The target is the metal-binding protein SmbP from Gammaproteobacteria.

Target sequence: MKKIAFIGCALLLVSSLGFAKDDHHECESALDKLKAAGEQDFVSTGHHEHQQAKEAHASGDYKKCADQASKALDHLKQG

Starting antibody Fv, with heavy (HC) and light (LC) chains each numbered sequentially: VH: EVTLKESGPALVKPTQTLTLTCTFSGFSFSEPGTVLGWIRQPPGKALEWLANIDDYDFKLYNPSLKNRLTISKDTSKNQVVLTMTNMDPVDTATYYCARLNGRYFAVWGQGTMVTVSS VL: DIQMTQSPSSLSASVGDRVTITCLASEDIDDSLAWYQQKPGKAPKLLIYAADTLESGVPSRFSGSGSGTDYTLTISSLQPEDFATYYCQQYDDNPETFGGGTKVEIK

Backbone model:
């Protein structure tokens, strides 16, 4: 995974293994941004990805969590 | 020093609901990345994972147990509770709670034996 | 589900022997493997995680190796306190699953 996930931030150039190594932080940062989101707030597969991220977090699979949560963020409805 | 201790009934009748409590110390759910799980071991048999709960209150269950399981936590009491419905003699086992480190079980409670019999 | 097959199911060994226990996964688990020691009436104790990384406080006579589907726990010189049952566990995919165990007995 290791895609850039930004909410209201400037584009961060992604080429650093440092971001890939901190999946736990990336997972939780993305999940926090999704905290208020319900099923109706997503397009495409976003709700499913949000649920997969939560389950991955509960299994300690932070790489999968970060990947799925990032995809869920990409699938939030634009205002 | 992390400790966990399981408590609950030693004997349960078939069809009854089992409720187990894990009381822990030395850490709390306020620590990022805290995950606790339940594992059981029938006498003389292999270990079987049951359920996890994390600091975000997200939950994961063993799919083979078909929603017989409910896991919850009481962060003010440092407790995790497992409920298992419709108990059967095949569910006789020692039940353990454990703290995960990442995805493996780093620290275990001593376990509590639950016998399911008429 | 990923099945974990341990072998042998039991073995007899003397103090000082080199002991090798194997664990075969039904599919590639990408080194997501832990080893546990369990003595009678006691909870399992973590020995090794990530296939080859010793948990803090575990004696260096314990080592783990392998990759893909084939993994090995080795005790280089068996000690009296090592007589126990050993379990492997994969944590690559849910549900996390355990091997059937290997009982190491004195003889």
């Amino acid at each position: 995974m290791k895609k850039i996930a930004f909410i209201g931030c400037a584009l961060l150039l992604v080429s650093s293994l440092g971001f890939a190594k901190d999946d736990h932080h990336e997972c939780e940062s993305a999940l926090d941004k999704l905290k208020a989101a319900g099923e109706q707030d997503f397009v495409s597969t976003g709700h499913h990805e949000h649920q997969q991220a939560k389950e991955a977090h509960a299994s300690g699979d932070y790489k999968k969590c970060a990947d799925q949560a990032s995809k869920a963020l990409d699938h939030l409805k634009q205002g | 020093e992390v400790t966990l201790k399981e408590s609950g009934p030693a004997l349960v009748k078939p069809t009854q609901t089992l409720t187990l409590t894990c009381t822990f110390s030395g850490f709390s759910f306020s620590e990022p990345g805290t995950v606790l799980g339940w594992i059981r071991q029938p006498p003389g048999k292999a270990l079987e994972w049951l359920a996890n709960i994390d600091d975000y209150d997200f939950k994961l269950y063993n799919p083979s147990l078909k929603n017989r399981l409910t896991i919850s936590k009481d962060t003010s009491k440092n407790q995790v509770v497992l409920t298992m419905t419709n108990m059967d003699p095949v569910d006789t086992a020692t039940y353990y709670c454990a703290r995960l480190n990442g995805r493996y079980f780093a620290v275990w409670g001593q376990g509590t034996m639950v016998t399911v019999s008429s | 589900d990923i099945q974990m097959t341990q072998s042998p199911s039991s073995l007899s060994a003397s103090v000082g022997d080199r002991v090798t226990i194997t664990c075969l996964a039904s599919e590639d688990i990408d080194d997501s493997l832990a080893w546990y020691q369990q003595k009678p009436g006691k909870a399992p104790k973590l020995l090794i995680y990530a296939a080859d990384t010793l948990e803090s406080g575990v004696p260096s006579r314990f080592s783990g190796s392998g990759s893909g589907t084939d993994y090995t726990l080795t005790i280089s010189s068996l000690q009296p306190e090592d007589f126990a049952t050993y379990y492997c566990q994969q944590y690559d995919d849910n549900p996390e699953t355990f091997g059937g165990g290997t009982k190491v007995e004195i003889k």

All structures and outcomes here come from comparing predicted complexes, not from measurement.

The first mutant combines HC D54->F and HC F58->H. In the starting design, HC D54 rests against target H57 and A58, hydrogen bonding to the histidine and to the alanine's backbone, while HC F58 lies on target L31, K54 and H57. Predicted binding is reduced. The model cannot place this mutant reliably, and either lost hydrogen bonding or a more polar ring could be responsible.

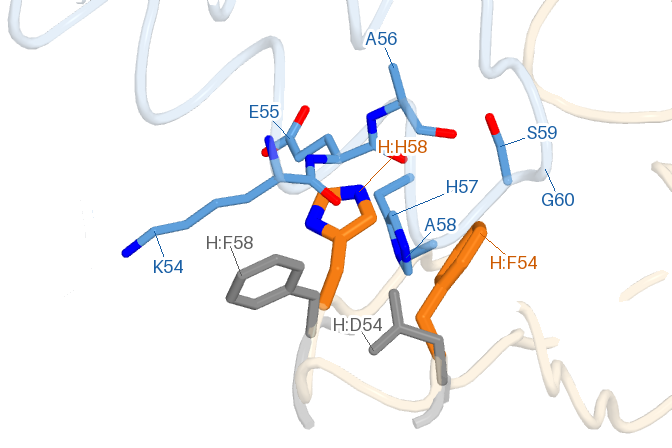
HC D54->F and HC F58->H overlaid on the earlier pose near target K54, H57 and A58, with old side chains gray, new ones orange and target residues blue. Only one of the repeated predictions is pictured each time, with dashes for its possible hydrogen bonds; the description keeps to bonds found in a majority of the models.

HC L60->Y replaces a CDR-H2 leucine that sits against target E55 and S59. Computed binding goes down relative to the start. No dependable pose emerges, but tyrosine may be too bulky for this spot on the helix.

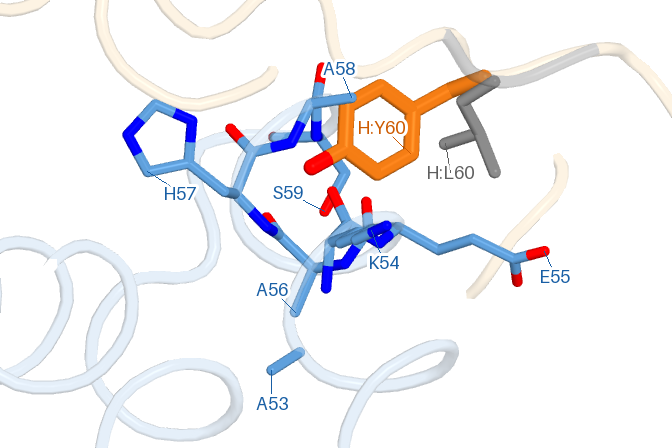
HC L60->Y overlaid on the earlier pose beside target E55 and S59.

In CDR-H3, HC R103->N changes an arginine that lies along target loop residues G60 and D61 and forms a salt bridge with D61. By the model, this mutant is less likely to bind, so the start remains the current lead. Its placement is uncertain, though a short, neutral asparagine could not keep the salt bridge.

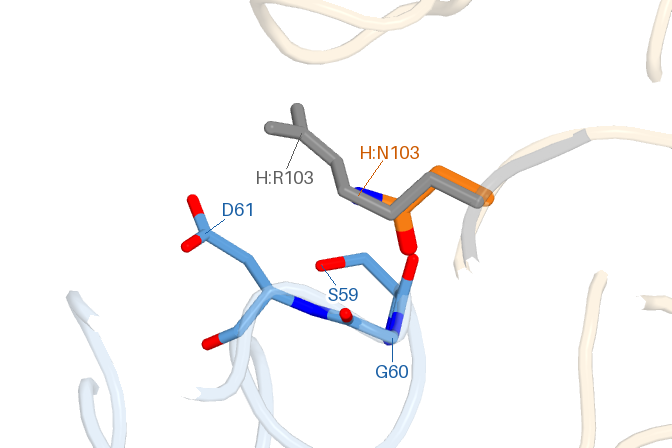
HC R103->N overlaid on the earlier pose beside target G60 and D61.

HC V35->I in CDR-H1 comes with HC G102->K in CDR-H3. The valine only grazes target H57, A58 and Y62, as the glycine does target S59 and G60. Computed binding goes up sharply, and this mutant becomes the current lead. HC I35 now packs against target A58, perhaps filling a gap with its extra carbon, while HC K102 still only skims S59 and G60. The gain cannot be assigned to either mutation alone.

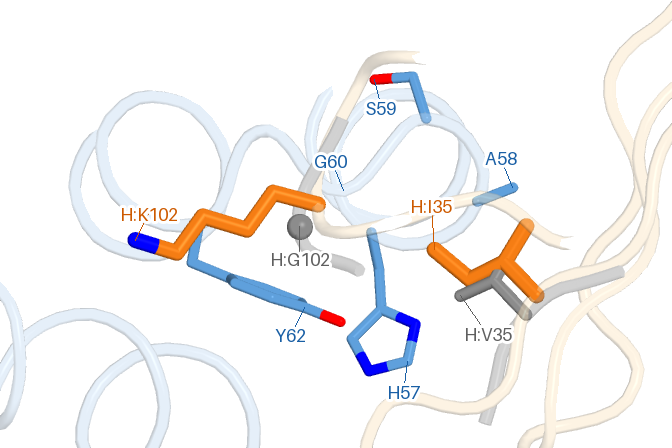
HC V35->I and HC G102->K with target A58, S59 and G60.

HC K102->T exchanges that lysine, with its faint contact to target S59 and G60, for a short, branched residue. The mutation is computed to be strongly unfavorable, and no clear binding mode remains. The lysine therefore seems to matter, although its contacts do not explain why.

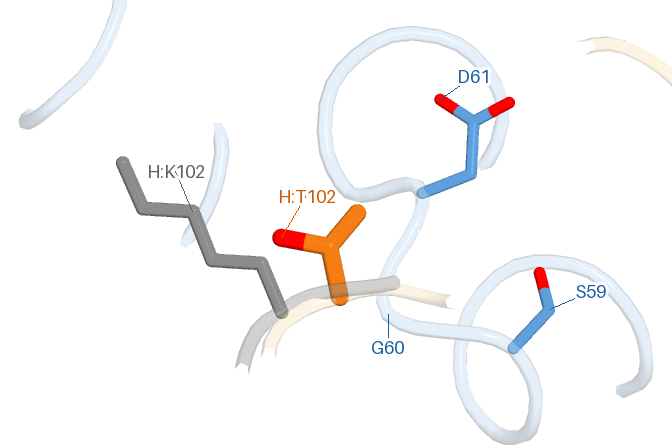
HC K102->T overlaid on the earlier pose near target S59, G60 and D61.

HC D54->I alters the CDR-H2 aspartate that hydrogen bonds to target H57 and the A58 backbone. Predicted binding is greatly reduced. The model settles on no trustworthy pose; plausibly isoleucine, like phenylalanine earlier, puts nonpolar bulk where a hydrogen bond is needed.

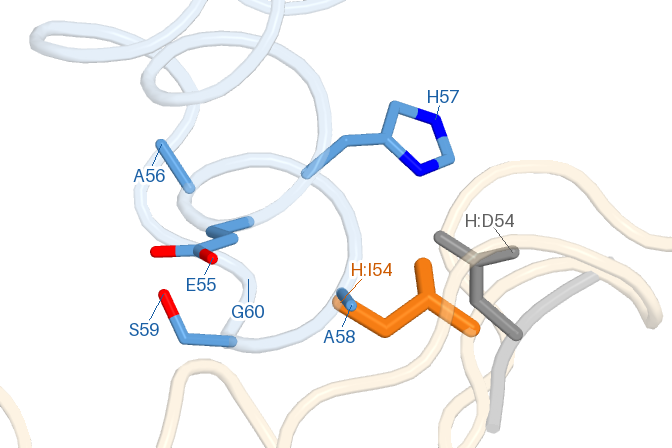
HC D54->I overlaid on the earlier pose beside target H57 and A58.

LC E96->Q neutralizes a CDR-L3 glutamate that just reaches target S59. Predicted binding is improved, and the mutation joins the current lead. The glutamine makes no consistent contact with the target, so the benefit is probably indirect. Shedding a negative charge may ease the approach to a site rich in acidic residues.

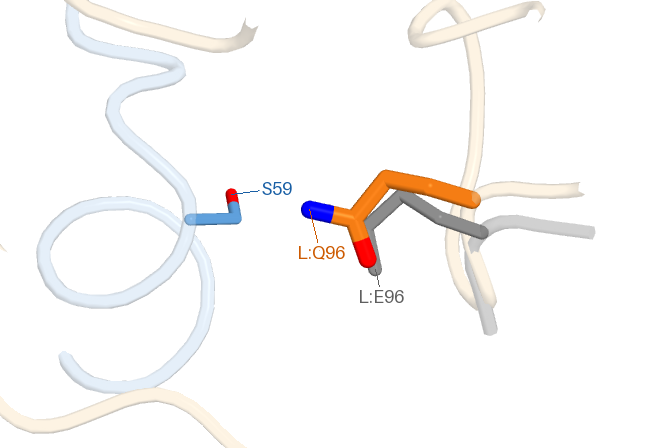
LC E96->Q with target S59.

HC F58->T swaps the CDR-H2 ring that covers target L31, K54 and H57 for a small polar side chain. Computed binding goes down steeply. There is no reliable structure to inspect, but threonine is probably too small to span the leucine, the lysine's carbon chain and the histidine ring.

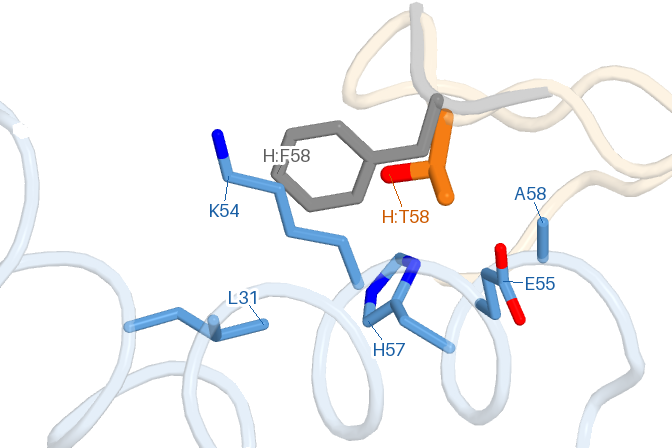
HC F58->T overlaid on the earlier pose near target L31, K54 and H57.

The next mutant carries HC D55->R and HC R103->A. HC D55 sits close to the like-charged target E28, and HC R103 touches target G60 and pairs with D61. Together the mutations are computed to be highly unfavorable. HC R55 forms a salt bridge with E28, but HC A103 keeps only the G60 contact. Elsewhere, the HC G33 backbone gains hydrogen bonds to target E28 and Y62, and HC Y56 shifts its packing from target D32 to L31. HC D54 loses its bond to the target A58 backbone, and HC F58 leaves target H57. Losing D61, the rearrangement, or both may outweigh the new charge pair.

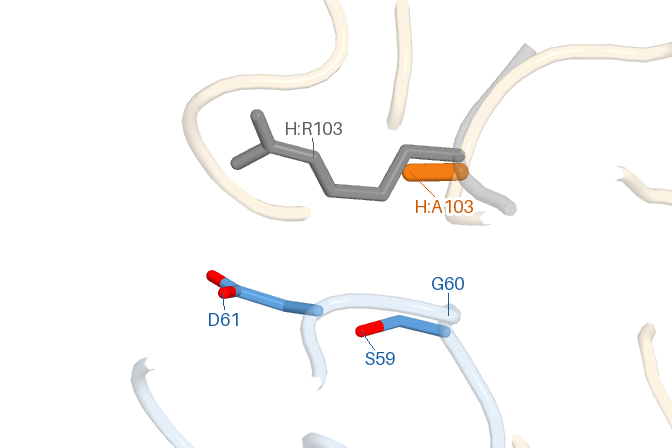
HC R103->A with target S59, G60 and D61.

HC F58->Q is paired with LC N94->V. The phenylalanine rests on target L31, K54 and H57, whereas the CDR-L3 asparagine merely brushes target S59. The model finds this mutant far less likely to bind and cannot position it with confidence. Loss of the ring would fit the threonine result, though the LC mutation may contribute.

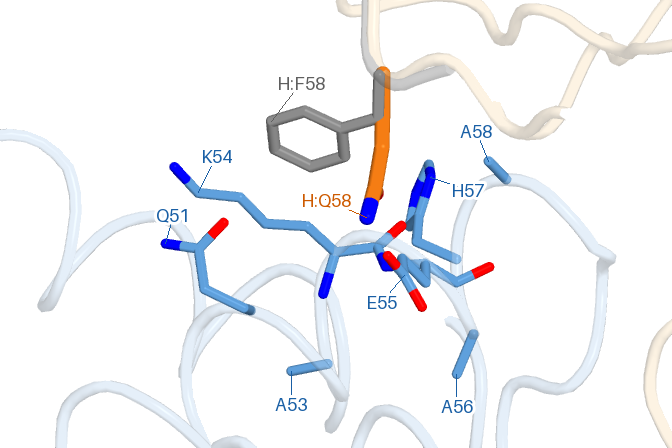
HC F58->Q overlaid on the earlier pose beside target K54 and H57.

HC N52->E and HC R103->G change a CDR-H2 asparagine that hydrogen bonds to the target A58 backbone and the arginine that pairs with target D61. Predicted binding is much reduced, with no well-defined pose. Both interactions are probably lost, and both mutations make the antibody more negative opposite an acidic surface.

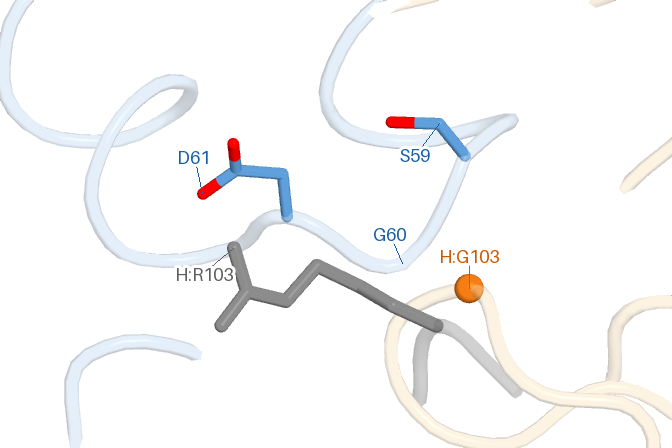
HC R103->G overlaid on the earlier pose near target G60 and D61.

Another mutant joins HC G33->Q with HC Y56->R. The CDR-H1 glycine lightly touches target H24, E28 and Y62; the CDR-H2 tyrosine lies against target E28, D32 and H57 and hydrogen bonds to D32. Predicted binding is essentially unchanged, and neither mutation is kept. HC Q33 packs against H24 and Y62 and hydrogen bonds to H24. HC R56 still contacts E28 and H57 and forms salt bridges with E28 and D32, while HC D54 loses its packing against H57. The new polar contacts may only repay what is lost, including the cost of shedding water.

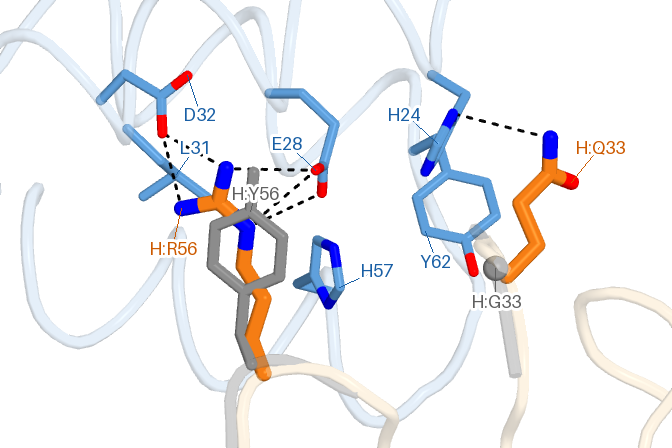
HC G33->Q and HC Y56->R with target H24, E28, D32, H57 and Y62.

HC K102->S and LC N94->I both affect residues with only glancing contacts, the lysine to target S59, G60 and Y62 and the asparagine to S59. Computed binding goes down by a wide margin, and the pose is uncertain. This echoes the earlier loss of HC K102, perhaps through its charge, but a cost from replacing LC N94 cannot be excluded.

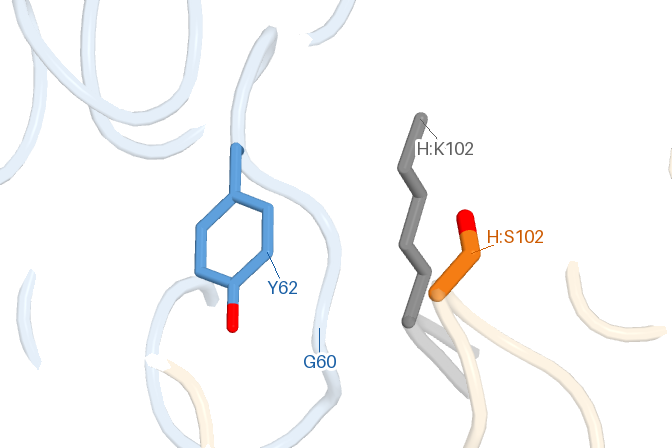
HC K102->S with target G60 and Y62.

HC D54->S is tried with HC R103->K. The aspartate touches and hydrogen bonds to target H57 and A58, and the arginine engages target G60 and D61. The pair is computed to be favorable and enters the current lead. HC S54 keeps the packing and hydrogen bond to H57 but gives up A58, while HC K103 preserves the loop contacts and the D61 salt bridge. No added contact explains the gain; removing another negative charge may help, though the two mutations are not separated.

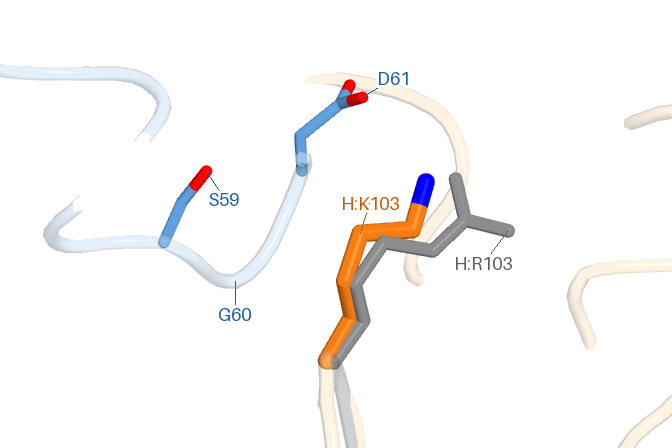
HC R103->K near target G60 and D61, with the earlier antibody overlaid on the new pose.

HC S54->A and HC K103->A trim the same positions, which hold the hydrogen bond to target H57 and the salt bridge to target D61. This mutant is much less likely to bind, by the model, and has no convincing placement. Alanine side chains can make neither interaction, which suggests that at least one is important.

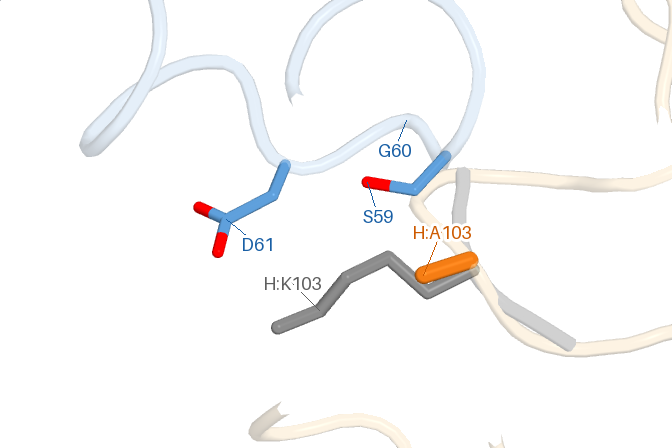
HC K103->A with target S59, G60 and D61.

HC G33->Y adds a ring where glycine makes only marginal contact with target H24 and Y62. Predicted binding is reduced, even though the tyrosine packs against both. The contacts do not account for this; possibly the loop accommodates glycine more easily than a large ring.

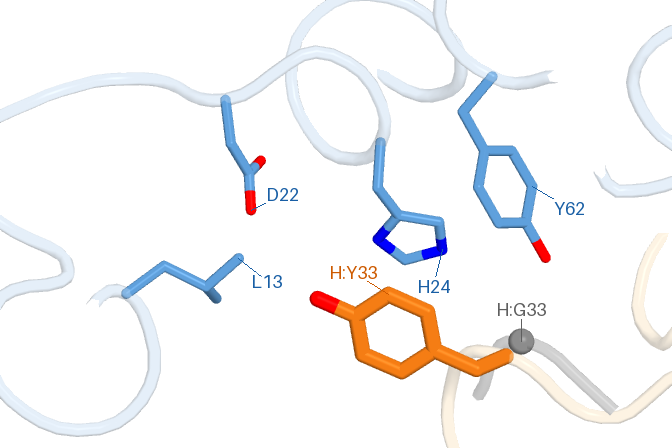
HC G33->Y with target H24 and Y62.

The best design overall carries HC V35->I, HC D54->S, HC G102->K, HC R103->K and LC E96->Q. Its predicted binding is greatly improved over the start, and its interface is modelled with confidence.

Final sequence: VH: EVTLKESGPALVKPTQTLTLTCTFSGFSFSEPGTILGWIRQPPGKALEWLANISDYDFKLYNPSLKNRLTISKDTSKNQVVLTMTNMDPVDTATYYCARLNKKYFAVWGQGTMVTVSS VL: DIQMTQSPSSLSASVGDRVTITCLASEDIDDSLAWYQQKPGKAPKLLIYAADTLESGVPSRFSGSGSGTDYTLTISSLQPEDFATYYCQQYDDNPQTFGGGTKVEIK

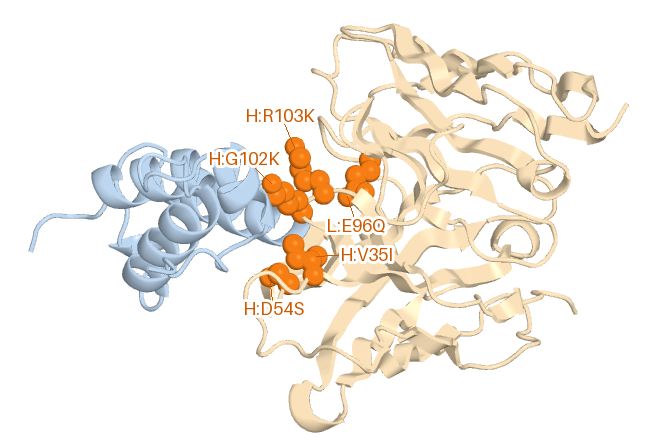
The final complex, with the target pale blue, the antibody pale orange and side chains that differ from the start as orange spheres.

The predictions favor an interface carried by CDR-H2 on the target's helices and CDR-H3 on its G60–D61 loop. They prefer phenylalanine at HC 58 over target L31, K54 and H57, a small hydrogen-bonding residue at HC 54 facing target H57, and a positive side chain at HC 103 opposite target D61. HC I35 and N52 meet target A58, and HC L60 lies against target E55 and S59. HC Y56 covers target E28 and D32, and arginine is tolerated there alongside HC Q33. Lysine at HC 102 and glutamine at LC 96 are favored despite little direct contact, consistent with an acidic site preferring a less negative partner.

The predictions argue against nonpolar residues at HC 54, smaller polar ones at HC 58, tyrosine at HC 33 or HC 60, and losing the positive charge at HC 102 or HC 103. Added contacts alone do not reliably raise computed binding.